A surface that mixes greasy side chains with charges of both signs poses a double problem: a binder must shield the hydrocarbon from water while leaving each charge either solvated or paired. The site considered here, on a putative signal transduction protein with CBS domains from Conexibacter, is of this kind. Nothing here is measured; all structures and outcomes are computed predictions.

The target sequence is: MCKTAREFVTGIGECVSEYETVLEGARKLAEFGVAALPICGDDRNVVGMLFERDVVRIVAERRDPDSIRIGLLADHVSVVDANAPIYDAWTTMIEGDLDSAPVTDEGRLIGMLRRTDLHSQIGERAIGDPRPARAVAQV

The starting design, an 88-residue minibinder, is: SELERILRKLRESSGSFEDMDEFIEEYRRFLRRYRKGSGREDEKRFKKFLEEAVEVLEKKYPDSTRREILRYVLRRLKDRGIDIPAKV

Predicted structure:
Amino acid sequence: MCKTAREFVTGIGECVSEYETVLEGARKLAEFGVAALPICGDDRNVVGMLFERDVVRIVAERRDPDSIRIGLLADHVSVVDANAPIYDAWTTMIEGDLDSAPVTDEGRLIGMLRRTDLHSQIGERAIGDPRPARAVAQV
Amino acid sequence: SELERILRKLRESSGSFEDMDEFIEEYRRFLRRYRKGSGREDEKRFKKFLEEAVEVLEKKYPDSTRREILRYVLRRLKDRGIDIPAKV
């Protein structure tokens, strides 16, 4: 049985549009109760991530979130392919230190993957190789 | 020239995101009709379009930084398959 990232996708593929303002994005973050949402273009392609911290930063910089288009905040983003085997998805998220990542199918957003959802499926051994206790203590 | 006409229309536009996407598409169509030029000439045309686009968006969106606007325009150009010169 080969599980893929698709099987662990959460949400219904909600995102913020790159044409929306930061204020509208902030409302969606609050509505969905999440710390981050993908930024999507017209074809649901993922062009970035909007984080709560981006909203906080804009306010701290005394910029008006209602006058800033979200697409202007778009930057590179790590995504997970929906057909990726779960071990590959886990490895990608661990190596990138990602708590969550957008999942795409042929470039189109289908939802979010949370690292904690994968952890429960993979077990302690898959998180990393066992190490002698002495090797771990030499940090 | 056709490029100068595009630049004039862009300069005179509202400068919205929707307008910008249309001008990027016009620029792409211009490049397709242009069969071959030197690499230096192509770079000059690209820089002219890029500078005009950034200036128009800066005027329209004063709460956005030049760096944010530049990154946006470059991304939209890449999305349309337009090659970005290495020294941009």
């Amino acid at each position: 049985m080969c599980k893929t990232a698709r099987e662990f996708v959460t949400g219904i593929g909600e995102c913020v549009s790159e044409y929306e303002t930061v204020l509208e994005g902030a409302r969606k973050l609050a509505e969905f109760g999440v710390a981050a949402l993908p930024i999507c273009g017209d074809d649901r392609n993922v062009v970035g991530m909007l984080f709560e911290r981006d909203v906080v930063r804009i306010v701290a910089e005394r910029r008006d979130p209602d006058s800033i288009r979200i697409g202007l905040l778009a930057d590179h983003v790590s995504v997970v392919d929906a057909n990726a085997p779960i071990y590959d998805a886990w490895t990608t998220m661990i190596e990138g230190d990602l708590d969550s990542a957008p999942v795409t199918d042929e470039g189109r957003l289908i939802g979010m993957l949370r690292r904690t959802d994968l952890h429960s499926q993979i077990g302690e051994r898959a998180i990393g190789d066992p190490r002698p206790a002495r090797a771990v203590a030499q940090v | 020239s056709e490029l100068e006409r595009i630049l004039r229309k862009l300069r005179e536009s509202s400068g919205s995101f929707e307008d910008m996407d249309e001008f990027i598409e016009e620029y792409r169509r211009f490049l397709r009709r242009y069969r071959k030029g030197s690499g230096r000439e192509d770079e000059k045309r690209f820089k002219k379009f890029l500078e005009e686009a950034v200036e128009v968006l800066e005027k329209k969106y004063p709460d956005s930084t030049r760096r944010e606007i530049l990154r946006y325009v470059l991304r939209r150009l890449k999305d349309r398959g337009i090659d970005i010169p290495a020294k941009v």

Residues belong to the binder unless marked as the target's. Most starting contacts come from helix 4. E68 forms a salt bridge with target R63 and, like Y72, rests against target L72. R71 lies against target D75. R75 and R76 both pair with target E18, the former also touching target V47 and the latter hydrogen-bonding to target Y19. In the preceding loop, D63 hydrogen-bonds to target R63 and S67, while F17 of helix 2 covers target R69 and L72. Each design is built on and compared with the template, the best sequence so far.

The first design, Y61Q/I69W/R75L, ranks lower than the start. It has no reliable pose, so only the old contacts can be read. Leucine cannot keep the salt bridge from R75 to target E18, and tryptophan adds bulk where I69 only grazes target L72. Either might be costly, while Y61 has no steady contact to lose.

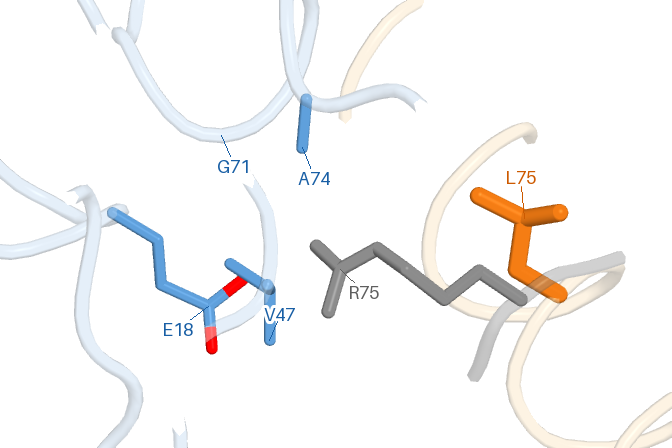
R75L overlaid on the template's pose near target E18, V47, G71 and A74, with the old side chain gray, the new orange and the target's residues blue. Here and below, any dashes link polar atoms that lie close in one sampled model; some don't hold up in repeat predictions, and the text doesn't count them.

Y61S/I69A is predicted to be harmful, and the binder's placement is again uncertain. Since these positions contribute so little contact, the smaller side chains may instead disturb the binder's own packing.

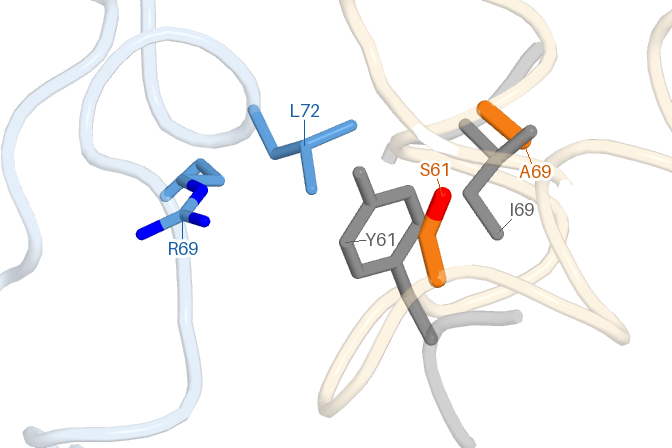
I69A and Y61S on the template's pose, with target R69 and L72.

With M20A/D42E/T65E, the design ranks lower and lacks a dependable pose. T65 only brushes target R63, and the other two have no lasting partner on the target, so the contacts do not explain the result.

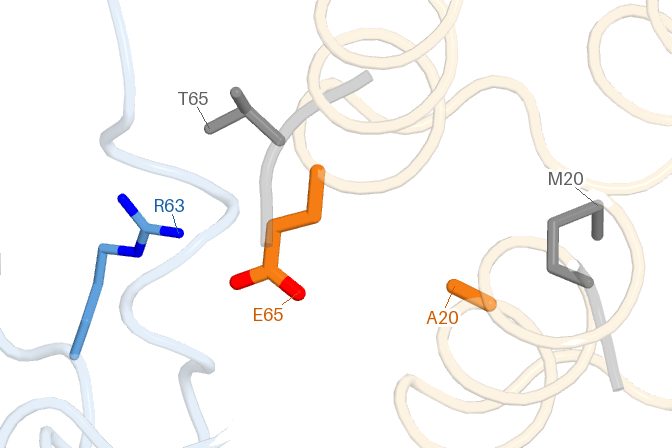
T65E and M20A, with target R63.

T65Q/E68F/R71K also ranks lower, its docking unresolved. Phenylalanine cannot replace the charge that E68 offers target R63, and lysine lacks the broad guanidinium group of R71, the neighbor of target D75. The missing salt bridge is a plausible cause.

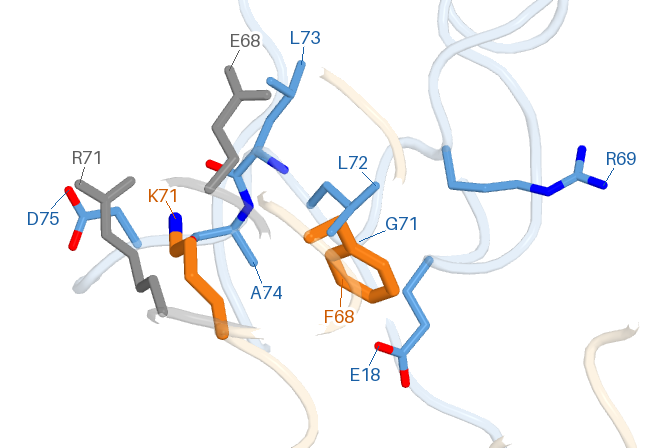
E68F and R71K on the template's pose, with target residues including L72, L73 and D75.

The swaps E68L/Y72Q/R75L are predicted to be harmful. They remove the charges paired with target R63 and E18, along with an aromatic ring on target L72. No clear pose emerges, perhaps because leucines are poor substitutes for these ion pairs.

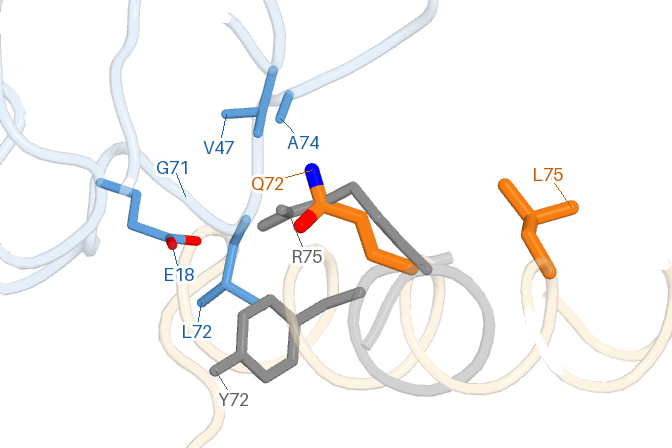
Y72Q and R75L on the template's pose, with target residues including E18, V47 and L72.

F17W/R75F ranks lower and cannot be placed with confidence. Phenylalanine might suit target V47, but unlike R75 it offers target E18 no countercharge. The larger ring at position 17 could also fit badly over target R69 and L72.

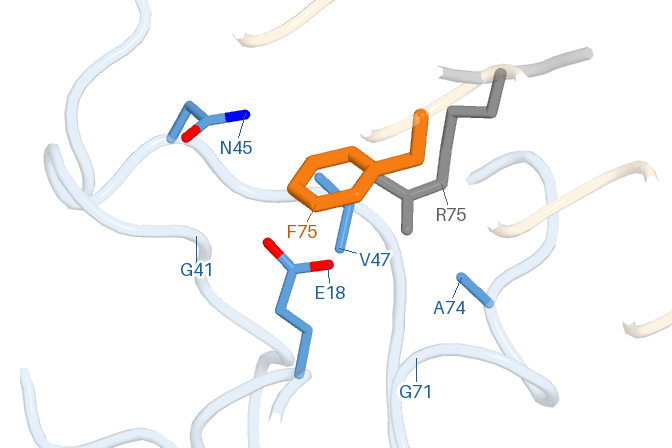
R75F, with target residues including E18, V47 and G71.

The design carrying E68I/Y72F ranks lower, again without a trustworthy pose. Position 72 keeps its ring and loses only a hydroxyl, so suspicion falls more on removing the acid paired with target R63, although neither swap is tested alone.

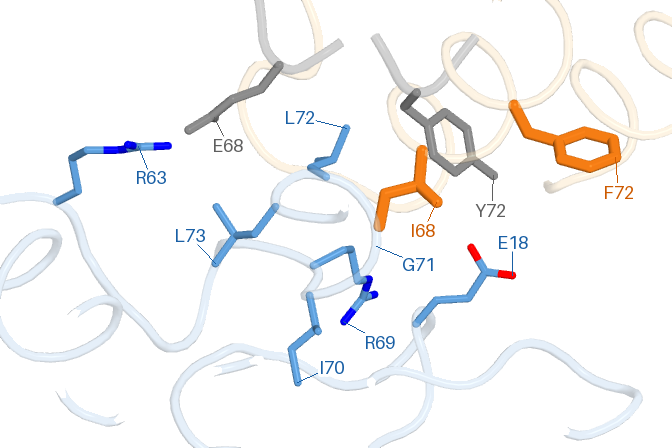
Y72F and E68I on the template's pose, with target residues including R63, G71 and L72.

F17V/S64W is predicted to be harmful and leaves the complex ill defined. Valine removes the ring that covers target R69 and L72, while tryptophan may be too large where S64 lightly touches target R63, I68 and L72. The two effects cannot be separated.

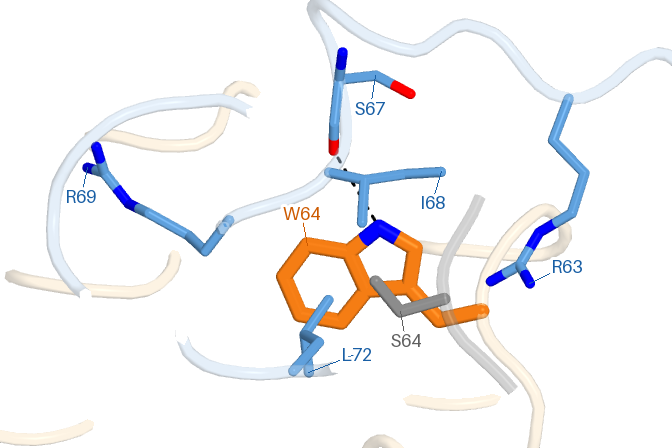
S64W, with target R63, S67, I68, R69 and L72.

I69T/R71H/R76L ranks lower, with no settled placement. Leucine can reproduce neither the salt bridge from R76 to target E18 nor its hydrogen bond to target Y19. Histidine offers target D75 little positive charge, and threonine makes position 69 more polar beside target L72. Lost charge complementarity is a reasonable guess.

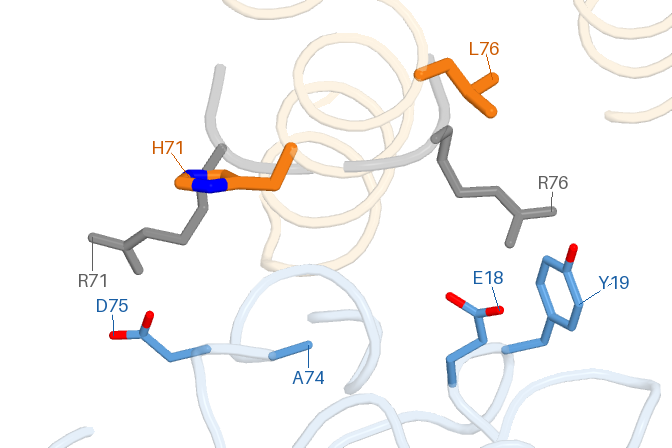
R76L and R71H on the template's pose, with target E18, Y19, A74 and D75.

D63N/S64Y/R76K ranks far higher and becomes the template. Where serine scarcely reaches the surface, Y64 lies against target I68 and L72 and hydrogen-bonds to the backbone of target R69. Its ring plausibly shields these greasy side chains from water. N63 keeps the backbone hydrogen bond to target R63 and now engages the backbone of target S67. K76 retains the salt bridge to target E18 but not the bond to target Y19. Elsewhere, R75 gains a hydrogen bond to the backbone of target G71, and E68 leaves target L72. The credit belongs to the three swaps together.

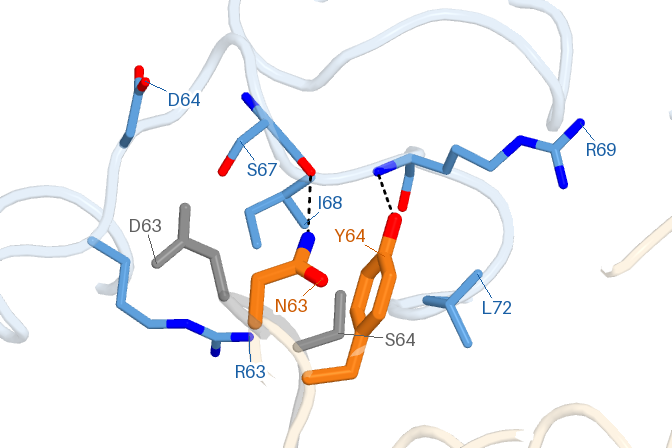
D63N and S64Y, with target residues including R63, S67, I68, R69 and L72.

E18D/E22R/Y64H is predicted to be harmless, ranking about level, and the template stays. H64 keeps the tyrosine's contacts and also leans on target R69, so a smaller ring seems adequate. On helix 2, D18 loses the glutamate's salt bridge to target R69, but D21 forms one; position 22 has no steady partner either way. M20 and E68 replace F17 on target L72, and N63 loses its bond to target S67.

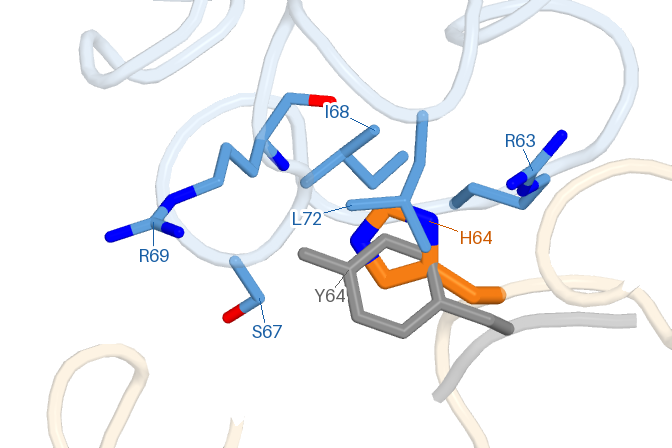
Y64H, with target R63, S67, I68, R69 and L72.

With Y34F/Y64E, the design ranks lower. E64 still touches target I68 and L72 and pairs with target R63, but gives up the ring and the hydrogen bond to the backbone of target R69, apparently a poor exchange. Loop position 34 has no lasting target contact, though its swap and several shifted contacts elsewhere may contribute.

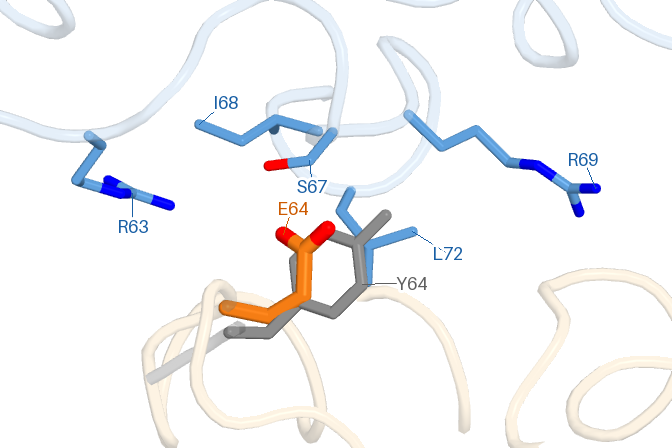
Y64E, with target R63, S67, I68, R69 and L72.

M20I/N63D is predicted to be harmful. Aspartate still hydrogen-bonds to target R63 and S67, but no longer to the latter's backbone, possibly because it lacks asparagine's donor group. Neither residue at position 20 holds a steady target contact, although isoleucine could disturb helix 2.

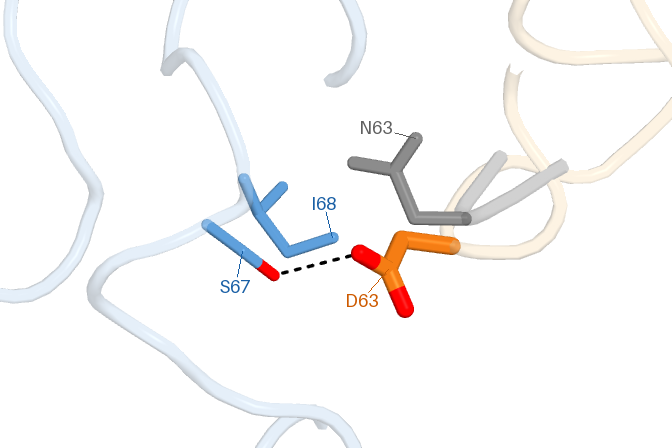
N63D, with target S67 and I68.

R66E/I84L ranks higher and is carried forward as the template. Neither position 66, in helix 4, nor position 84, in a loop, steadily contacts the target before or after, so the effect is presumably indirect. F17 now reaches target Y19, M20 meets target L72 and Y72 settles against target G71, while binder E18 loses its salt bridge to target R69.

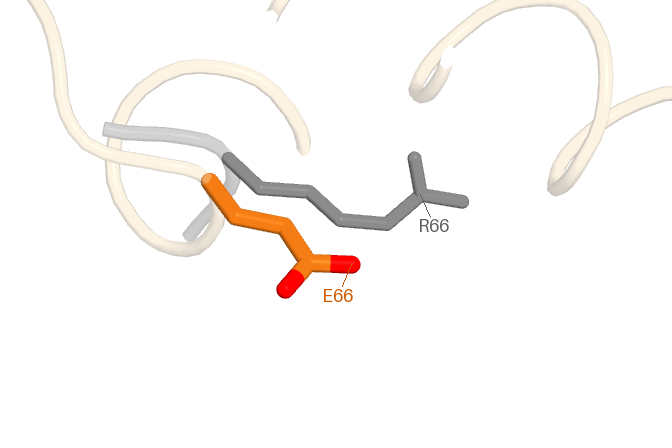
R66E, with no target residue near enough to draw.

R28A/R40E ranks lower. These positions, in helices 2 and 3, have no lasting target partners in either form. F17 slips off target Y19 and N63 exchanges its bond to the backbone of target S67 for another to that residue, but the contacts give no direct explanation.

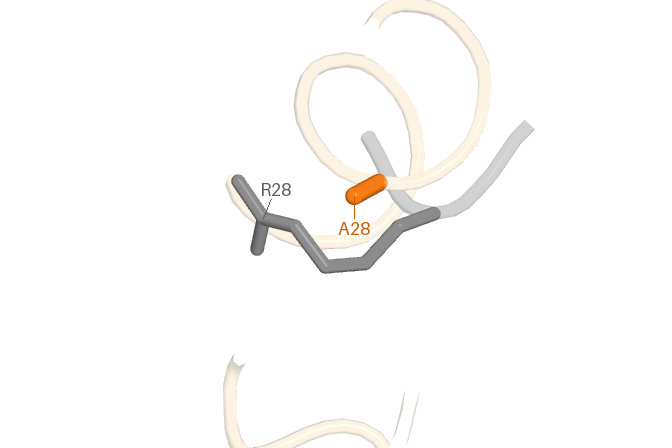
R28A, with no target residue near enough to draw.

F17P/R28A is predicted to be harmless but no gain, so the template stands. Proline keeps the contact with target R69 and gives up target Y19 and L72, while K76 gains a hydrogen bond to target Y19. Position 28 remains without a partner. The ring at position 17 therefore seems dispensable in this setting.

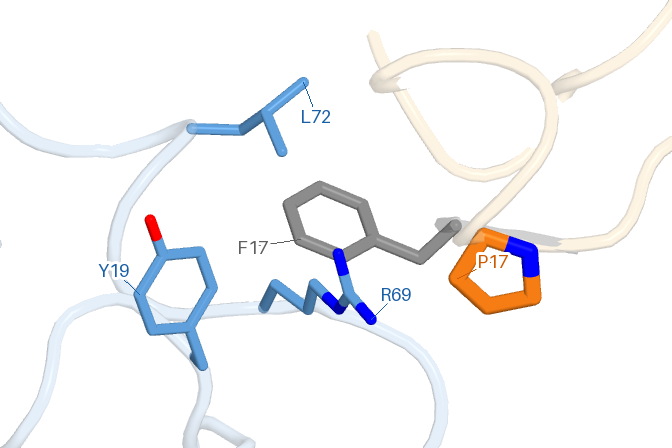
F17P, with target Y19, R69 and L72.

The best design overall carries D63N/S64Y/R66E/R76K/I84L. It ranks far higher than the start, and its interface is predicted with confidence.

Its sequence is: SELERILRKLRESSGSFEDMDEFIEEYRRFLRRYRKGSGREDEKRFKKFLEEAVEVLEKKYPNYTEREILRYVLRKLKDRGIDLPAKV

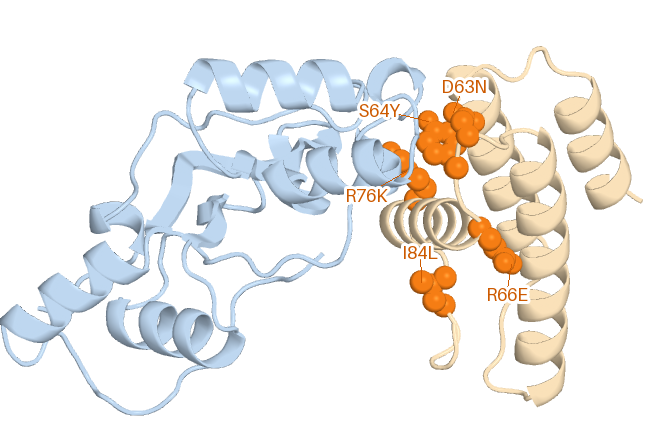
The final complex, with the target pale blue, the binder pale orange and the side chains that differ from the start as orange spheres.

The predictions favor a binder that covers target I68, G71 and L72 and pairs the charges around them. Y64 and Y72 supply the cover, joined by F17 and M20. Position 64 appears to want a moderately sized ring, tyrosine or histidine, and position 63 an asparagine that can bond to the target's backbone, whereas position 17 tolerates proline. Along helix 4, the favored pattern is an acid at 68 for target R63, arginine at 71 for target D75, and positive side chains at 75 and 76 for target E18. Away from the interface, E66 and L84 are predicted to be helpful as a pair.

The predictions disfavor designs that put hydrophobic residues at 68, 75 or 76, tryptophan or glutamate at 64, or aspartate back at 63. Because every swap arrives with others, each of these preferences remains an inference.